# Side-chain changes in a minibinder against chromophore lyase CpcT/CpeT 2

The target was chromophore lyase CpcT/CpeT 2 from *Gloeobacter violaceus*.

Target sequence: MSSHNLVTLVSWLAGDFSNREQAWDAPAFFSHIRLCMRPLPWQVFEGYGLYSEQADDYDWAHPYRIVVLNLVEQPDGIIECRNYALKDTAPYLGAAREAERARLHRLTPEQLEPLPGCTFLFKREGSLFRGRVRPGKGCRVFRKGRDTYLDGEATVSADYYKSIDRGRDLESDEQVWGSVSGPFHFTKQVDFAPEVLALARP

Starting binder sequence: GFDFNDPNAKALLKEFRKYYDKLLKKYPNPTSEQIKKFFRIALQKLSEITTSAKGFKPLAQFAELAKEYYEAGKLKELFDLLQ

Modelled complex:
């Protein structure tokens, strides 16, 4: 049974986002990028799912980062944003922006690889949700011959989505890669909340 | 803050100098927009190749310094210091 908080978080995440204002105000530090998170059919997870594509604004057709998300509220009120990789991304490039979501309707669980160490844990804090990669250093990223883990953070509101990635050394926990310029600040350009709310009907 | 006398900071500036020299070879008198792009590209690329806290920390401090210069309208002055 979905709570008001779960539906709210999924609805706030469901959008085609841009950091246009940030890239315009601080072009020495931020490229203009797009992040499109499109609601998935209920059947993929028997629950709330999002298909996420990240791309440079000038090259929407060739996203450089794709992740599939399943959002599940726990009994204690924490919302897990479970991450999955597509086993083969090529058939799905650009699918997030298709008007009828034709390719997303054909997505099946067998095409997904779970990344359980990369789950973000979200908690409602007033008018915001704050999320962070779960403890345990399980989101492993081997980078330039060094074992690291992702320590990512996100803030979600009705109006914006902020994210920052920090790569940390597995042993020392010191940051060794990731953002030096601060979090991305995304705002919705297209709102897909109606597609989430249609799933949440009483 | 960023310490120009720190050996790791000096090593970082040598890496920045490689991107600086490439830009000036192509554009001897770069525009303000080309200088902004230089900082964006160089900061991004160096943050992608760092593999240690000794390399990352001065890069993060330099990025903070660059932001201070940018907000003061003095990014060109910092760019010229990379000479």
């Amino acid at each position: 049974m979905s709570s008001h908080n779960l539906v709210t978080l999924v609805s706030w995440l469901a959008g085609d986002f841009s950091n246009r204002e940030q890239a315009w105000d601080a072009p020495a530090f931020f490229s203009h990028i797009r992040l499109c998170m499109r609601p998935l059919p209920w059947q993929v997870f028997e629950g709330y799912g999002l298909y996420s594509e990240q791309a440079d604004d000038y090259d929407w057709a060739h996203p450089y980062r794709i992740v599939v998300l399943n959002l599940v509220e726990q009994p204690d009120g924490i919302i897990e944003c479970r991450n999955y990789a597509l086993k083969d991304t090529a058939p799905y490039l650009g699918a997030a922006r298709e008007a009828e979501r034709a390719r997303l309707h054909r997505l099946t669980p067998e095409q997904l690889e779970p990344l359980p160490g990369c789950t973000f844990l979200f908690k409602r804090e007033g008018s915001l949700f704050r999320g962070r990669v779960r403890p345990g250093k399980g989101c492993r990223v081997f980078r330039k011959g060094r074992d690291t883990y992702l320590d990512g953070e996100a803030t979600v509101s009705a109006d914006y989505y902020k994210s920052i990635d920090r790569g940390r050394d597995l042993e020392s926990d010191e940051q060794v890669w990731g953002s030096v310029s601060g979090p991305f600040h995304f705002t919705k350009q297209v709102d897909f909340a109606p597609e989430v709310l249609a799933l949440a009907r009483p | 803050g960023f310490d120009f006398n720190d050996p790791n900071a000096k090593a970082l500036l040598k890496e920045f100098r490689k991107y600086y020299d490439k830009l000036l070879k192509k554009y001897p008198n770069p525009t303000s927009e080309q200088i902004k792009k230089f900082f964006r590209i160089a900061l991004q690329k160096l943050s992608e190749i760092t593999t240690s806290a000794k390399g990352f920390k001065p890069l993060a401090q330099f990025a903070e310094l660059a932001k201070e210069y940018y907000e003061a309208g003095k990014l060109k002055e910092l760019f010229d210091l990379l000479q």

None of these binders was made or assayed; all structures and binding effects were computed.

## Round 1: R40H and S47Y

After R40H and S47Y, both in helix 2, the binder was predicted to bind far more loosely than the starting design, which remained the reference. Binder Arg40 had lain against target Ala28, Phe30 and Ser31 and hydrogen-bonded to Pro27, Ala28 and Ser31, while binder Ser47 had grazed target Trp177, Gly178 and Val180. The variant could not be placed reliably, so histidine's shorter reach and tyrosine's bulk were only possible explanations.

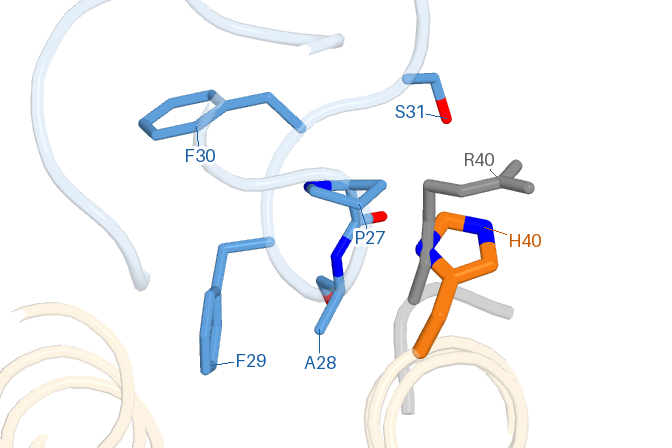
R40H with target Pro27 to Ser31, showing the old side chain in gray, the new one in orange and target residues in blue. Each close-up shows one of several predicted models, with close polar atoms joined by dashes; the text goes by what most predictions agree on, which may be fewer bonds.

## Round 2: K37R and S52T

K37R and S52T were tried, and modelled binding rose slightly. Binder position 37, in helix 2, made no lasting target contact as lysine or arginine. Loop position 52 only brushed target Arg146 and Val176, with or without threonine's extra methyl group. The contacts did not explain the gain, and both changes entered the reference.

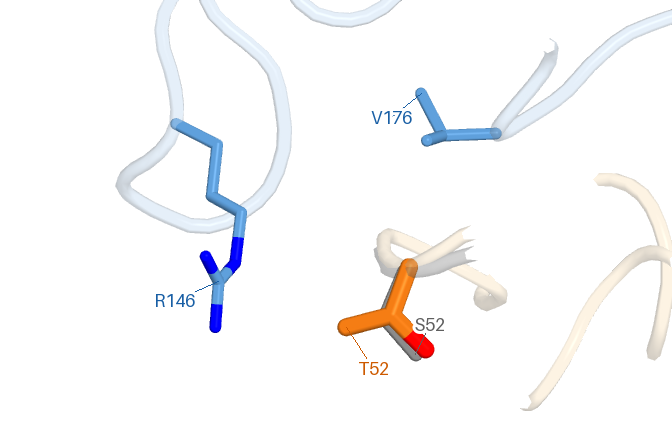
S52T with target Arg146 and Val176.

## Round 3: S47A and P58V

With S47A and P58V, the binder was expected to bind less strongly, and neither change was kept. Binder Ser47 rested against target Val180 in the reference, whereas the smaller alanine only skimmed it. Position 58, in helix 3, had no stable target contact either way, although replacing proline could have altered the local backbone. Elsewhere, binder Thr51 lost its packing against target Lys144.

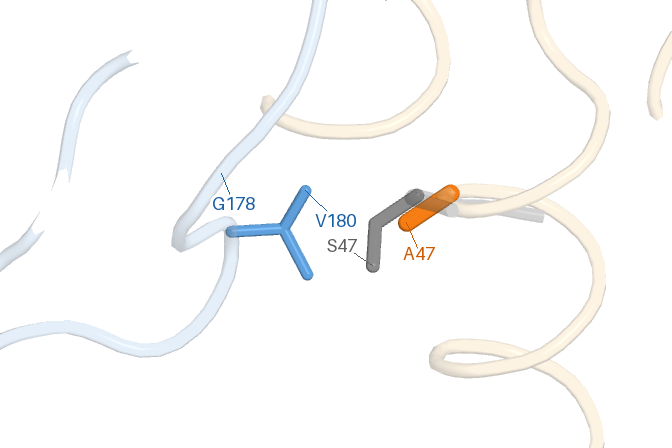
S47A with target Gly178 and Val180.

## Round 4: A60L

After A60L, in helix 3, the binder was predicted to bind more tightly and became the reference. Alanine had scarcely reached target Val180, but leucine settled against both Val180 and Gln175. The longer nonpolar side chain probably covered more of this target loop. The backbone of binder Glu48 also gained a hydrogen bond to target Lys144, while binder Arg40 lost its bond to target Ser31.

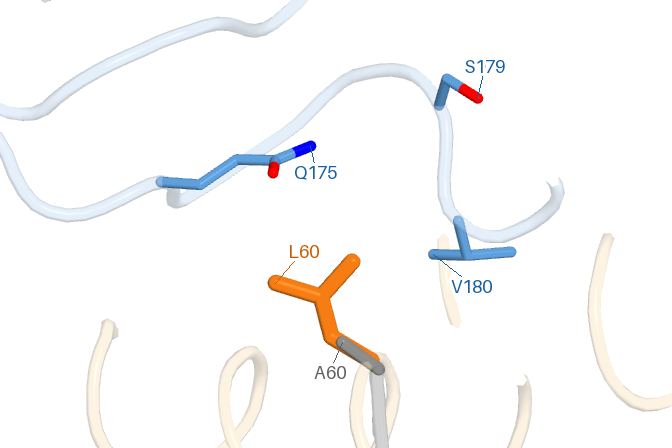
A60L with target Gln175, Ser179 and Val180.

## Round 5: T51E

T51E was tried, and computed binding held about steady, so the reference kept threonine. Either residue at this binder loop position leaned on target Lys144 and made a backbone hydrogen bond to target Arg146. Glutamate added salt bridges to target Arg143 and Lys144. Their benefit may have been offset by the cost of removing water from the charges, or by binder Leu60 losing its hold on target Val180.

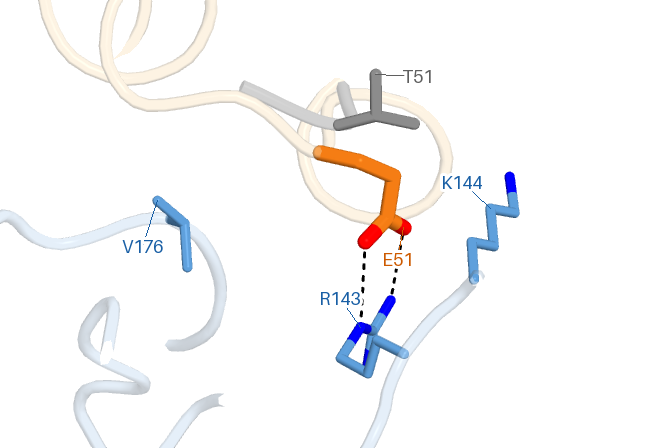
T51E with target Arg143, Lys144 and Val176.

## Round 6: K36M and F39I

With K36M and F39I, both in helix 2, the binder was expected to bind far less strongly, and the pair was dropped. Binder Lys36 had contacted target Ala28, and methionine reached Pro27 as well. Binder Ile39 sat against target Ala28, which phenylalanine had only grazed. These added contacts did not account for the loss, which could not be assigned to either change.

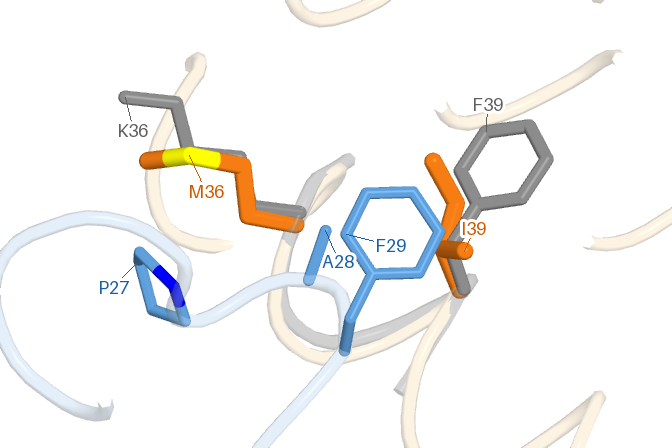
K36M and F39I with target Pro27, Ala28 and Phe29.

## Round 7: K36L

After K36L alone, the binder was predicted to bind far more loosely, so lysine stayed. Leucine extended the contact from target Ala28 to Pro27. However, binder Arg40 no longer lay against target Phe30 and Ser31, despite regaining a hydrogen bond to the latter, and binder Lys67 left target Phe29. A nonpolar residue at position 36 may have suited the surrounding interface less well than the flexible, charged lysine.

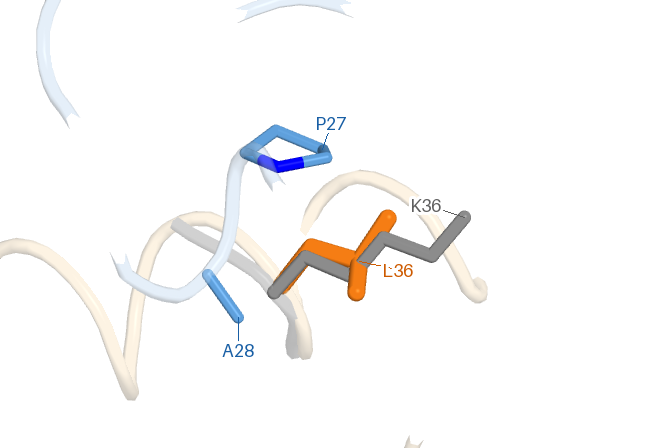
K36L with target Pro27 and Ala28.

## Round 8: S47A and T52S

S47A was tried with the reversion T52S; modelled binding was essentially unchanged, and the reference stood. Binder Ser47 had lightly touched target Gly178 and Val180, whereas Ala47 made a backbone hydrogen bond to target Lys144. Position 52 kept its marginal contacts. The result hinted that P58V had contributed to the loss in round 3, although neither round isolated S47A and their references differed.

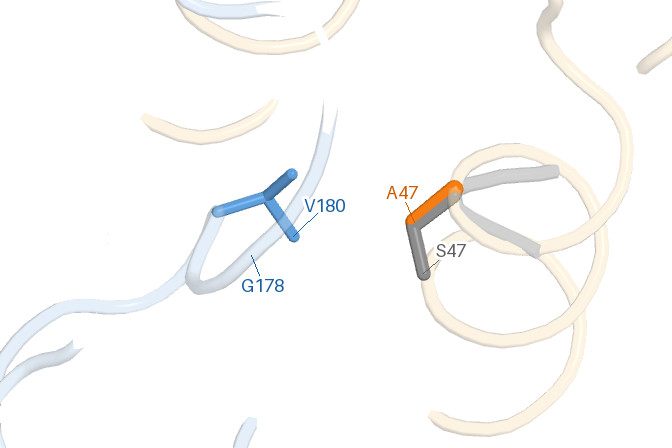
S47A with target Gly178 and Val180.

## Round 9: K22E and L60E

With K22E and L60E, the binder was expected to bind far less strongly, and both changes were discarded. Binder position 22, in helix 1, had no persistent target contact with either charge. Binder Glu60 hardly reached target Gln175 and Val180, where leucine had fitted closely. Placing a carboxylate beside the nonpolar valine was a plausible cause, though the charge reversal in helix 1 could also have mattered.

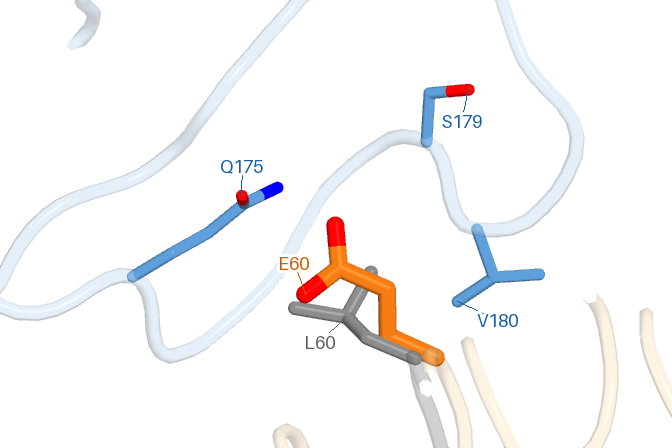
L60E with target Gln175, Ser179 and Val180.

## Round 10: S47Q

After S47Q, the binder was predicted to bind more loosely, and serine was retained. Glutamine turned serine's glancing contacts with target Gly178 and Val180 into close ones and hydrogen-bonded to the Gly178 backbone. The contacts alone did not explain the loss; confining a long polar side chain there may have cost more than it returned.

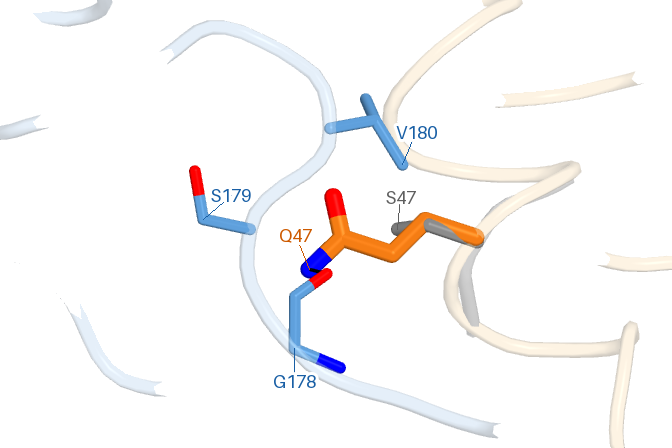
S47Q with target Gly178, Ser179 and Val180.

## Round 11: K36F and A53Y

K36F and A53Y were tried, and computed binding dropped sharply, leaving the reference unchanged. Binder Lys36 had rested on target Ala28, and binder Ala53, at the start of helix 3, on target Glu174. No dependable model of the new complex emerged. Either aromatic ring might have been too bulky for its site.

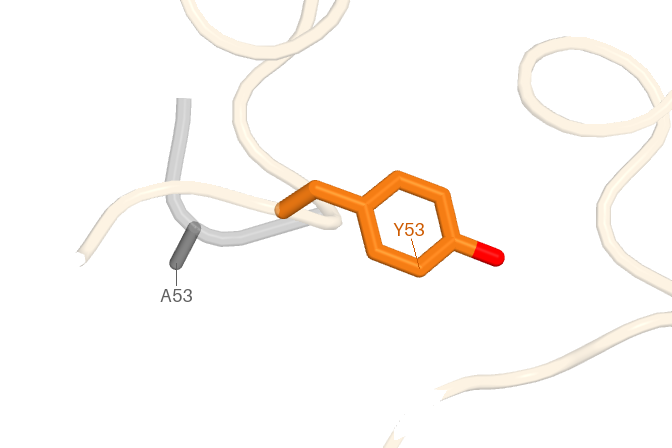
A53Y, with the old binder laid onto the new pose and no target residue close enough to be drawn.

## Round 12: S32D and T50I

With S32D and T50I, the binder was expected to bind more strongly, and both changes joined the reference. Neither serine nor aspartate at position 32 engaged the target, and loop residue Ile50 only brushed target Val176, as threonine had. Binder Ser47 did gain closer contact with target Val180. The benefit may have been indirect, since aspartate can stabilize the beginning of a helix, here helix 2, and isoleucine could have steadied the loop.

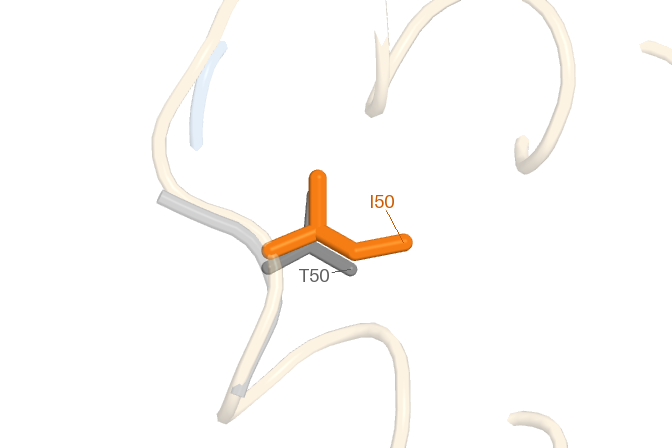
T50I, with no target residue close enough to be drawn.

## Round 13: K36F and L60T

After K36F and L60T, the binder was predicted to bind more loosely, and neither change was adopted. Binder Phe36 met target Pro27 and Ala28, as lysine did in this reference, but binder Arg40 lost its backbone hydrogen bond to Ala28. The shorter Thr60 kept leucine's contact with target Val180 but gave up Gln175. Given the earlier single changes at these positions, either could have contributed.

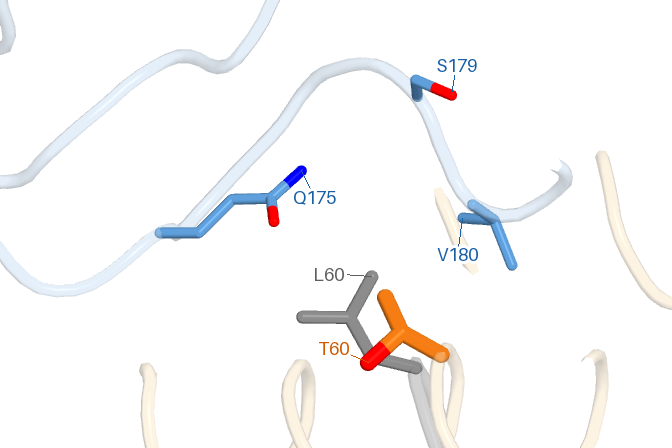
L60T with target Gln175, Ser179 and Val180.

## Round 14: A66S and K67S

A66S and K67S were tried in helix 3; modelled binding fell steeply, and the reference stood. Both serines still touched target Phe29, but the hydrogen bond from binder Lys67 to the backbone of target Ser181 disappeared. Small polar side chains probably suited the aromatic ring less well than alanine's methyl group and lysine's long hydrocarbon stem, though the two effects were not separated.

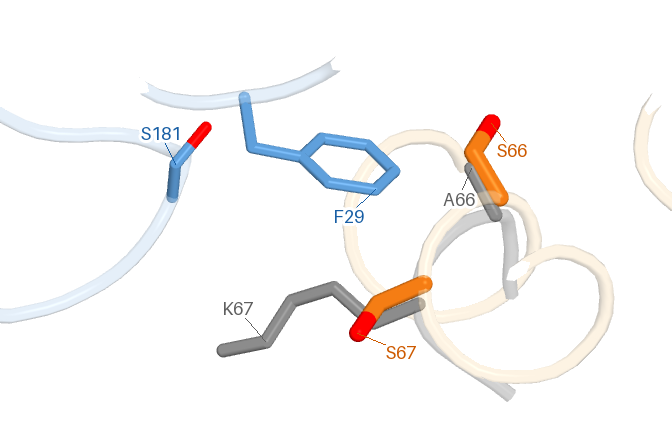
K67S and A66S with target Phe29 and Ser181.

## The final design and the target's preferences

The best design came from round 12 and carried S32D, K37R, T50I, S52T and A60L. It was predicted to bind far better than the starting design, with a confidently modelled interface.

Final binder sequence: GFDFNDPNAKALLKEFRKYYDKLLKKYPNPTDEQIKRFFRIALQKLSEIITTAKGFKPLLQFAELAKEYYEAGKLKELFDLLQ

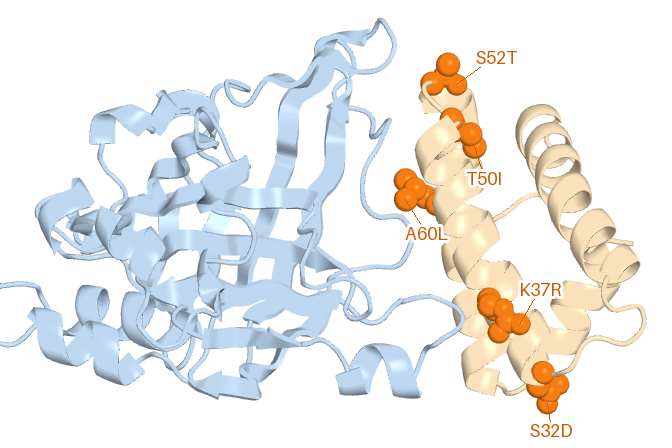
The whole final complex, with the target in pale blue, the binder in pale orange and side chains that differ from the start as orange spheres.

The predictions favored a binder that held two target loops. At target Asp25 to Ser31, they favored long, basic Lys36 and Arg40, with binder Leu43, Ala66, Lys67 and Tyr70 supplying nonpolar surface around target Phe29. At target Glu174 to Ser181, they favored small Ala53 and Ser47 alongside hydrophobic Phe56, Leu59, Leu60 and Ala63, with Leu60 the only gain traced to a single change. Binder Glu48 and Thr51 added backbone hydrogen bonds to target Lys144 and Arg146, a basic patch where salt bridges brought no clear benefit.

The predictions disfavored leucine at binder position 36 and glutamine at 47, although both added contacts. On the weaker evidence of paired changes, they also disfavored other nonpolar residues at 36, histidine at 40, tyrosine at 47 or 53, polar residues at 60, and serines at 66 and 67.